# Changing a nanobody at its interface with a methyltransferase domain

The target is a methyltransferase type 11 domain-containing protein from a Thermoplasmata archaeon.

Target sequence: MKKKLTNVETICSDCKTGLPDNSIDMVLLYDIFHDLREPTKILEELHRALKSKGILSFSDNHLKEDEIVPQITKGGLFRLSQKGKRIYSFLKNK

Starting nanobody, numbered sequentially along the chain: QVQLVESGGGVVQTGDSLMLSCTVSGHTLSDLVVGWFRQTPRKQREFVAAILGKRGIAIYGNSVKGRFTVSRDNAKNMVYLRMNSLKPEDTAVYFCAVRKFSHMILISAGAFEYWGQGTQVTVSS

Computed backbone of the complex, before any changes:
């Protein structure tokens, strides 16, 4: 029986304000996006926290390839930078 | 408890290569995210590279992509950072750090649970 690991205290559980704007080099989202309750809100927060050249590294085996890019790029927050075999890299838009 | 020991630091010239090692005791390496960070005076620790999960996926910070390679030997509990084409800007104390694997990782120093004491790399012009 496996537990999911969470990143419970690295950001501060009570504060989005504990993560400065434009402070993070990279975010890894691997096989979790399909389960997010509020995916648009998560993408907005990641956009705020990533540096201007920051990278969203993405993979999700539960999404089809033709679903991944539209779902991450809708709303204009991110653009596709690179497709790998299983991992997509997106760059933060302004 | 988990213990991390870095080695391989030193003084080299611009353009040289160097390999750092990190020995991780107290945990199975394939269950971890092992990251390399570096720090210069007056700056926060900068993400360099990480190797993670059972498949050994490697990821890199923008400033080192294409020049550095992270690898591991699970049987020896060793993680390596091969640094090629070194520049004076790479001068820093390099730290090995670990955390448990998860599906969403924010790459920042605060995300990592155990740290080594660091090894100095100095690149002369």
């Amino acid at each position: 029986m496996k537990k999911k690991l969470t990143n419970v205290e690295t950001i501060c559980s009570d504060c989005k304000t504990g993560l400065p704007d434009n402070s993070i080099d990279m975010v890894l989202l691997y096989d979790i996006f399909h389960d997010l309750r509020e995916p648009t809100k998560i993408l907005e927060e990641l956009h705020r926290a990533l540096k201007s050249k920051g990278i969203l590294s993405f993979s999700d085996n539960h999404l089809k390839e033709d679903e991944i890019v539209p779902q991450i790029t809708k709303g204009g927050l991110f653009r596709l930078s690179q497709k790998g075999k299983r991992i997509y890299s997106f760059l933060k838009n302004k | 408890q988990v213990q991390l020991v870095e080695s391989g630091g030193g003084v080299v010239q611009t353009g040289d290569s160097l390999m750092l090692s990190c020995t991780v005791s107290g945990h199975t390496l394939s269950d971890l995210v092992v990251g390399w960070f570096r720090q210069t005076p007056r700056k926060q620790r900068e993400f360099v590279a990480a190797i993670l999960g059972k498949r050994g996926i490697a990821i890199y910070g923008n400033s080192v992509k294409g020049r550095f390679t992270v690898s591991r030997d699970n049987a020896k509990n060793m993680v390596y950072l091969r640094m090629n084409s070194l520049k004076p800007e790479d001068t820093a104390v390099y730290f090995c750090a670990v955390r448990k694997f998860s599906h969403m990782i924010l790459i920042s120093a605060g995300a990592f649970e155990y740290w080594g004491q660091g090894t100095q790399v100095t690149v002369s012009s």

Every structure and every shift in binding we discuss is a prediction, not a measurement.

## F101L

We begin in the binder's CDR3, where F101 has no lasting contact with the target, and replace it with leucine. The result is a large predicted gain. Leucine makes no lasting contact either, so the contacts don't explain it; perhaps the smaller side chain suits the loop's shape. We keep F101L, and this design becomes the parent, the best so far, on which we build.

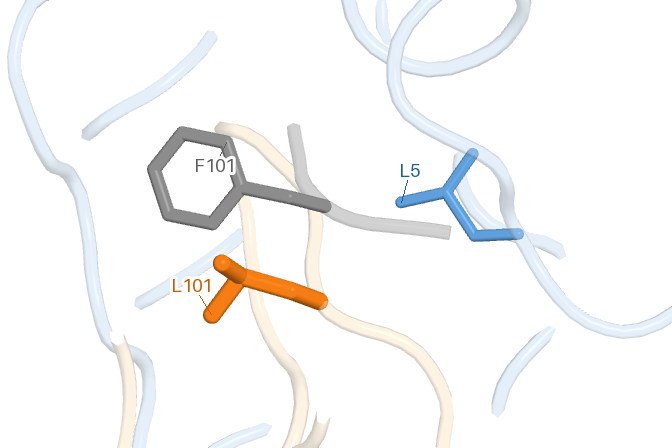
F101L near target L5, with the old side chain gray, the new one orange and target residues blue. The close-ups each come from a single predicted structure, whose polar contacts are dashed; the text goes by what most predictions agree on, which may be fewer bonds.

## K54R

Over in CDR2, the binder's K54 also stays clear of the target. With arginine there, predicted binding is about the same. The charge is preserved and no contact forms, so we stay with the parent.

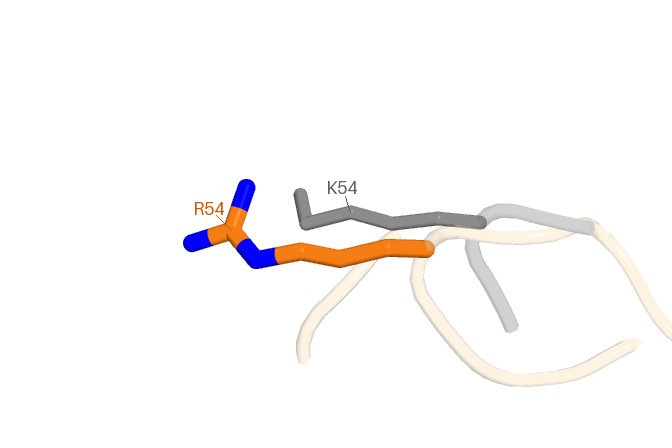
K54R, with no target residue close enough to draw.

## I105S

I105, in CDR3, lies against the target's strand residue L28, and their backbones share a hydrogen bond. Serine is computed to be roughly neutral. It keeps both interactions, which suggests that the backbone matters more here than a large hydrophobic side chain. Isoleucine stays.

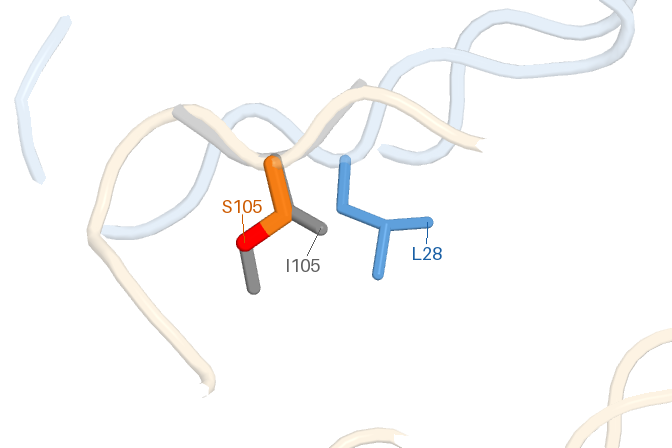
I105S beside target L28.

## A111Y

Next we put tyrosine in place of CDR3's A111, which has no steady contact. This brings a predicted loss. Yet the ring reaches target L19 and I24, and binder R55 now leans on target R86. Possibly the ring is too bulky to fit comfortably, and we drop it.

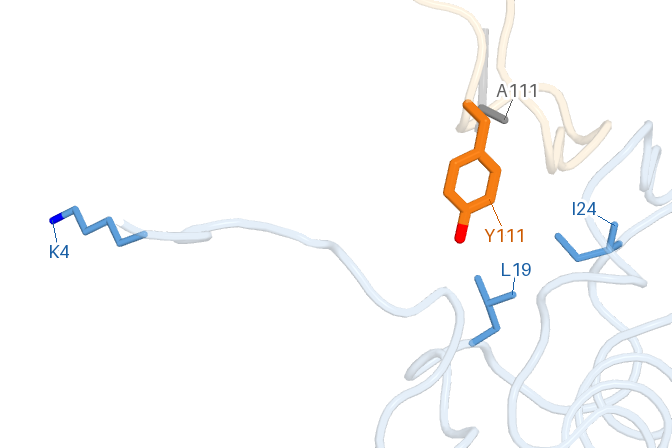
A111Y with target K4, L19 and I24.

## R55Y

The binder's R55, in CDR2, sits close to R86 on a target loop, positive charge beside positive charge. What happens with tyrosine? Predicted binding is much weaker. Y55 finds no stable contact, and whatever repulsion it relieves does not appear to make up for losing arginine. We keep the parent.

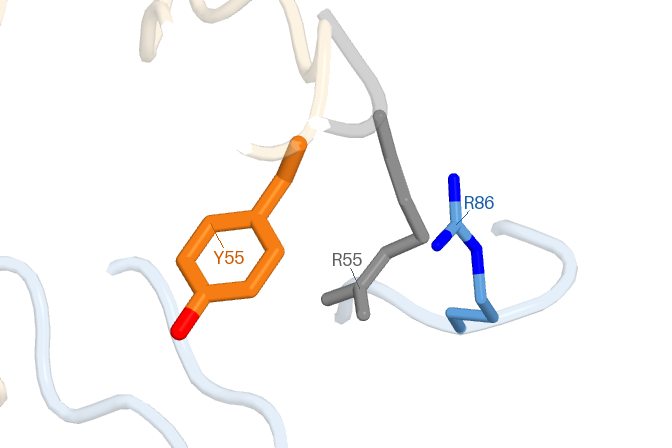
R55Y near target R86.

## L52A

L52, also in CDR2, rests against the target's strand residues L28 and Y30. Trimming it to alanine gives a large predicted loss. Alanine reaches neither, probably leaving a gap over this hydrophobic surface, so leucine remains.

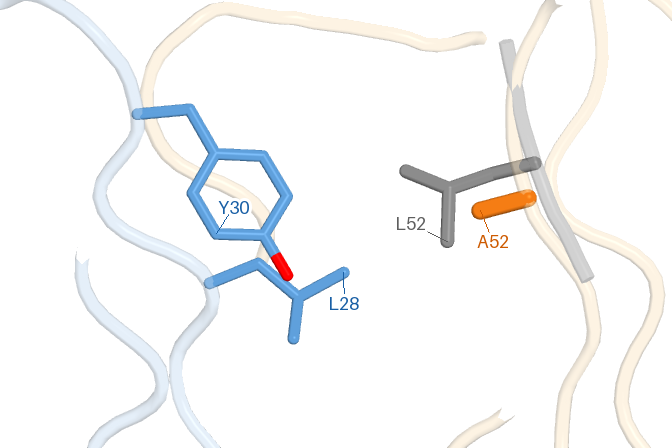
L52A with target L28 and Y30.

## R55W

We return to R55 and its like-charged neighbor, target R86, this time with tryptophan. The change is computed to be unfavorable, although the indole does meet target Y30. Both aromatics fall short of arginine, for reasons the contacts leave unclear; its flexibility or polarity may suit the spot. R55 stays.

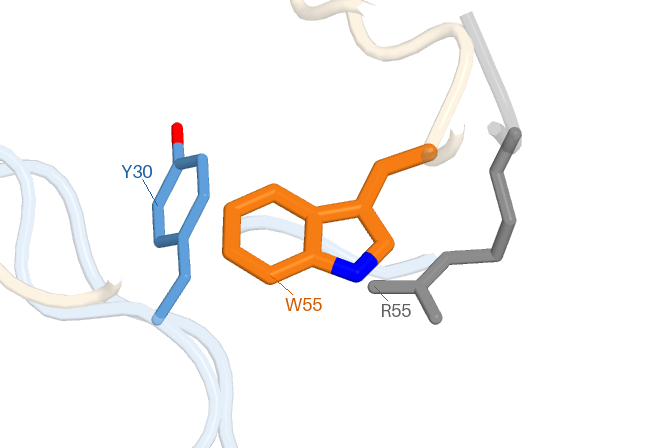
R55W beside target Y30, with the old binder laid onto the new pose.

## I57G

In the parent, CDR2's I57 touches target Y30 and the loop residue I87. With glycine, predicted binding is weaker. Those contacts vanish with the side chain, and glycine may also loosen the binder's loop. We discard the change.

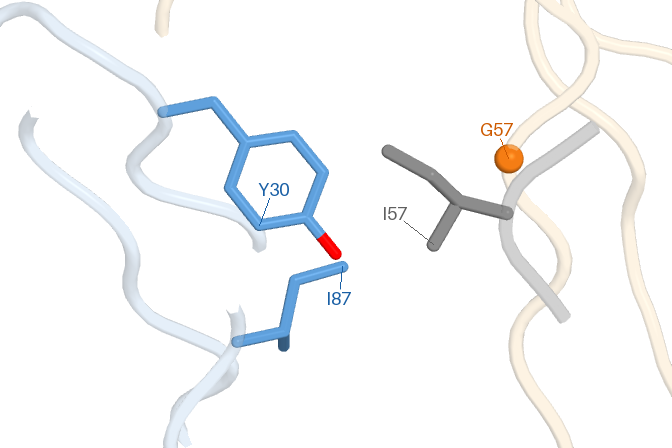
I57G with target Y30 and I87.

## G110D

Back in CDR3, G110 holds no contact with the target. Aspartate produces no clear predicted gain or loss. Its negative charge finds no steady partner, so the position seems tolerant, and the parent stands.

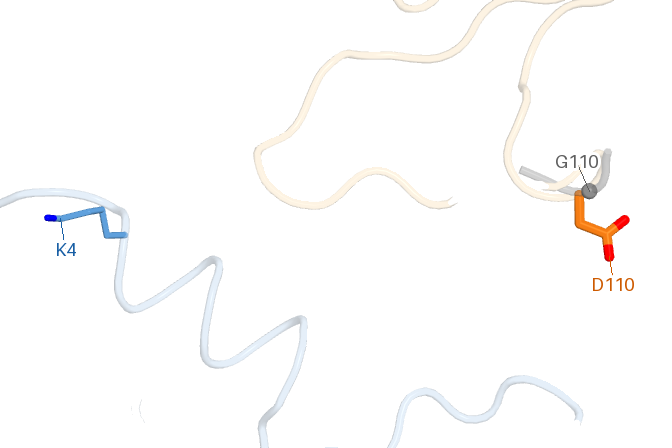
G110D near target K4.

## S108K

The binder's S108, in CDR3, nestles against I24 on a target loop. Lysine here is computed to be strongly unfavorable. It gives up I24 and only grazes target L19, P20 and S23. A long, charged side chain probably cannot settle where the small serine fits, so we keep serine.

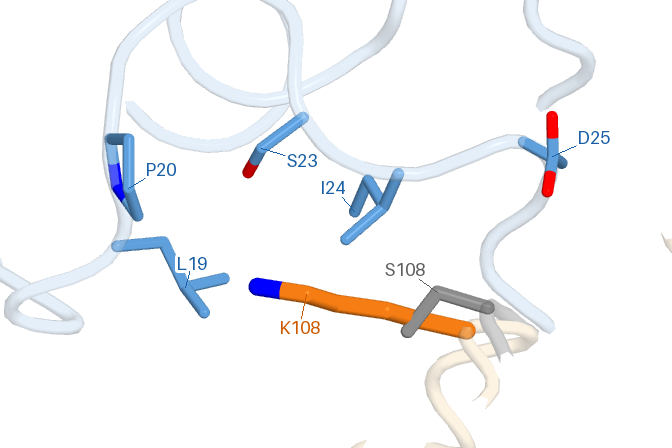
S108K among target L19, P20, S23, I24 and D25.

## I59M

CDR2's I59 covers M26 and L28 on the target strand. We swap in methionine, another hydrophobic residue, and see a large predicted loss. M59 touches the same residues, but binder L52 loses target Y30. The branched shape of isoleucine may hold this cluster together better than a flexible chain can. It stays.

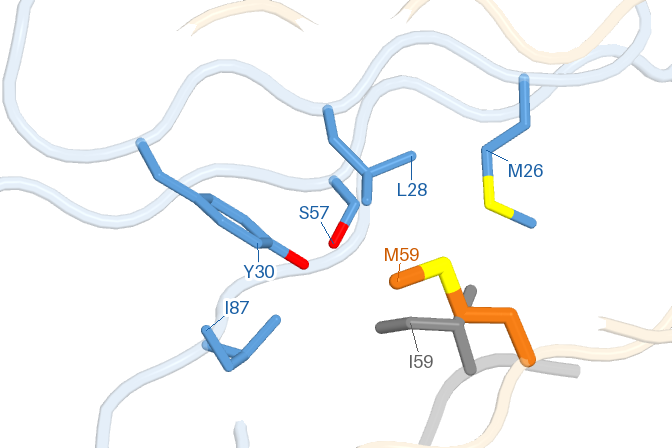
I59M with target M26, L28, Y30, S57 and I87.

## H103R

H103, in CDR3, hydrogen-bonds to the backbone of target Y30, including through its own backbone, and touches target I32. With arginine, predicted binding is stronger. R103 keeps I32 and forms a salt bridge with D35 in a target helix. The bonds to Y30 go, as do the contacts of binder L52 with Y30 and binder I107 with target L28. The charge pair likely outweighs those costs, and the parent now carries F101L/H103R.

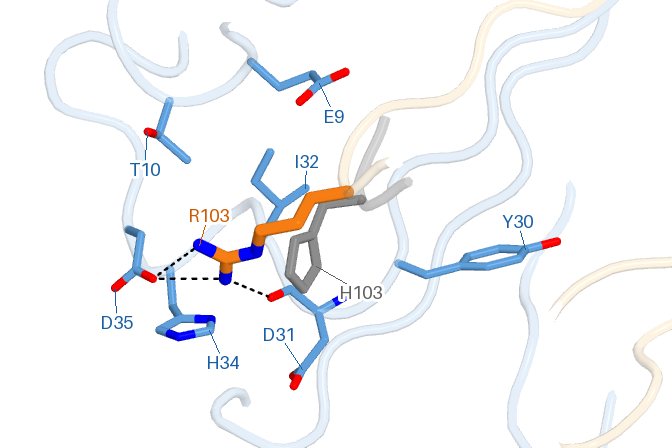
H103R with nearby target residues, including Y30, I32 and D35.

## I59G

Now we take I59, over target M26 and L28, down to glycine. Predicted binding is far weaker. G59 merely brushes M26, and binder M104 loses target V27 and L46. Contacts gained by binder L52, I57 and K65 do not rescue it. Together with methionine, this suggests that the site needs both bulk and the right shape. We keep I59.

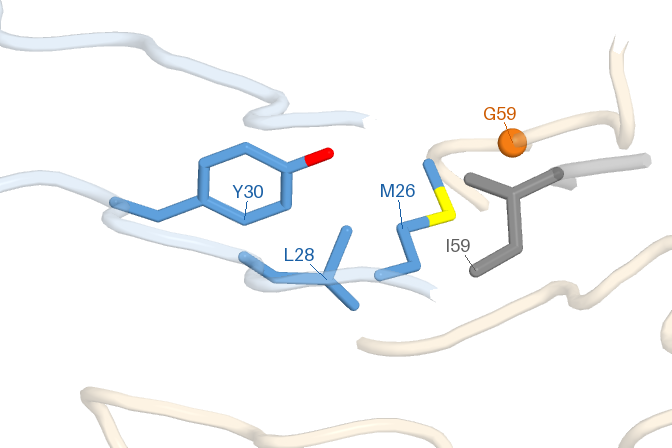
I59G with target M26, L28 and Y30.

## S102Y

The binder's S102, in CDR3, makes a hydrogen bond to E9 in a target helix. Tyrosine leads to a large predicted loss. The ring lies against target N7 and the bond to E9 is gone, presumably because the hydroxyl now sits too far out. Serine remains.

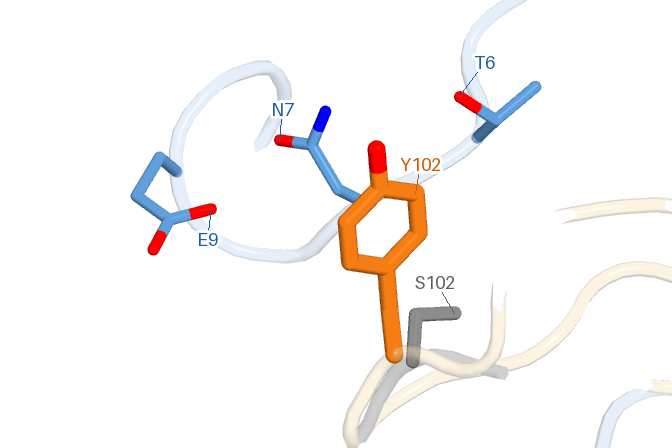
S102Y with target T6, N7 and E9.

## K100Y

Nearby in CDR3, K100 has no persistent contact. Changing it to tyrosine leaves predicted binding essentially level. Y100 makes no persistent contact either, though the binder's framework residue N62 gains a hydrogen bond to the backbone of target K53. That seems to count for little, and we retain the parent.

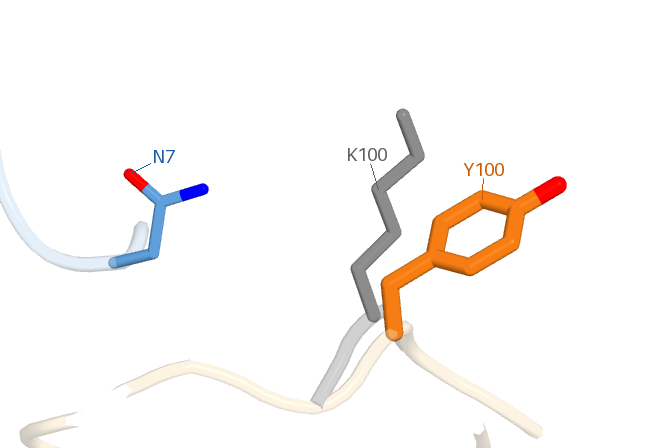
K100Y near target N7.

## A111Q

We revisit A111, still without a steady contact in CDR3, and try glutamine. This is computed to be favorable. Q111 lightly touches target L5, L19 and I24. Such slight contact makes any explanation tentative, but a slender, flexible chain may reach these loop residues without the crowding a tyrosine ring could cause. The parent becomes F101L/H103R/A111Q.

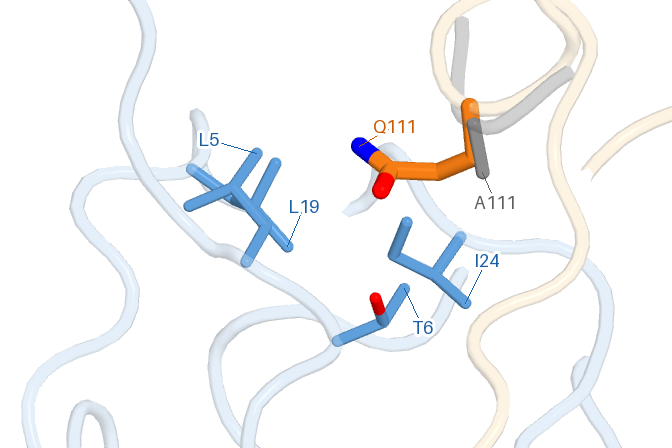
A111Q with target L5, T6, L19 and I24.

## R99S

R99, near the start of CDR3, does not engage the target. With serine, the prediction hardly moves. S99 stays out of contact too, while other contacts shift: binder R103, M104 and L106 pick up target Y30, I32 and T6, respectively, and binder N62 and S108 lose target I55 and I24. These may roughly cancel, and we keep arginine.

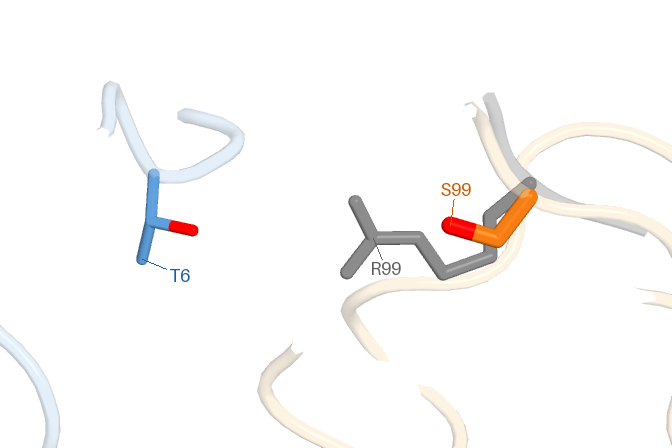
R99S near target T6.

## A109P

CDR3's A109 just skims target D25. Proline is computed to make little difference. It skims D25 in the same way, so the loop apparently accepts a stiffer backbone without profiting from it. The parent is unchanged.

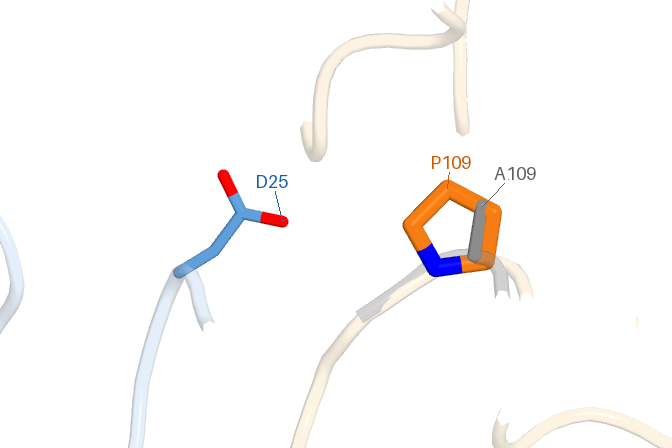
A109P beside target D25.

## Q111N

Here we shorten CDR3's Q111, with its light touch on target L5, L19 and I24, to asparagine. We get a predicted loss. N111 holds none of those contacts and binder N62 loses target I55, although binder R103 and I107 regain target Y30 and L28. Asparagine, like alanine, seems too short, while tyrosine may be too broad. Glutamine stays.

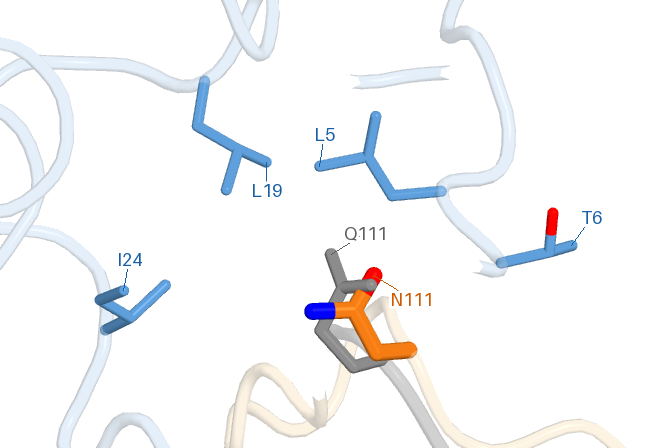
Q111N with target L5, T6, L19 and I24.

## The resulting design

The best design is F101L/H103R/A111Q. Its predicted binding is much stronger than that of the starting nanobody, and its interface is modelled with confidence.

Final sequence: QVQLVESGGGVVQTGDSLMLSCTVSGHTLSDLVVGWFRQTPRKQREFVAAILGKRGIAIYGNSVKGRFTVSRDNAKNMVYLRMNSLKPEDTAVYFCAVRKLSRMILISAGQFEYWGQGTQVTVSS

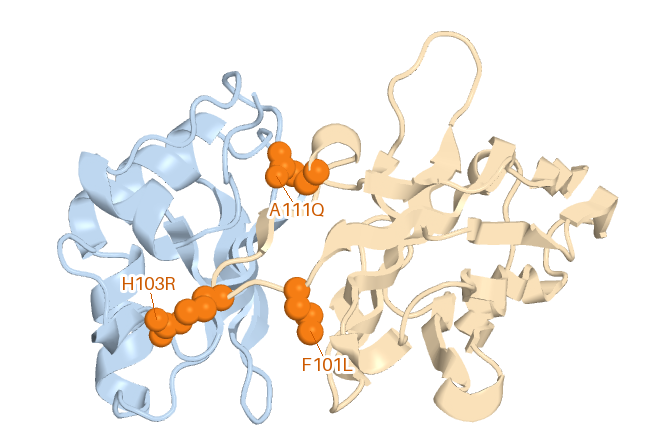
The whole final complex, with the target pale blue, the binder pale orange and the side chains that differ from the start as orange spheres.

## What this target wants from a binder

The predictions favor a binder that pairs with the target's strand from D25 to Y30 and covers its hydrophobic side chains. In CDR3, I105 and I107 supply the backbone hydrogen bonds, and position 105 tolerates serine. Binder M104 contacts target V27, L29 and L46, binder L106 meets L5 and V27, and framework F47 lies against D25 and M26, though none of these three was varied.

In CDR2, the predictions favor branched hydrophobic residues, L52, I57 and I59, over target M26, L28 and Y30. Shrinking any of them is computed to be unfavorable, as is methionine at 59.

Around that core, the modelled preferences in the binder are arginine at 103 to reach target D35, serine at 102 for target E9, a small side chain at 108 against target I24, and slender glutamine at 111. Leucine is strongly favored over phenylalanine at 101, without an evident contact to explain it. The single substitutions tried at 54, 99, 100, 109 and 110 matter little.

The predictions argue against lysine at 108, tyrosine at 102 or 111, and replacing R55 with an aromatic, even though its charge looks mismatched with target R86.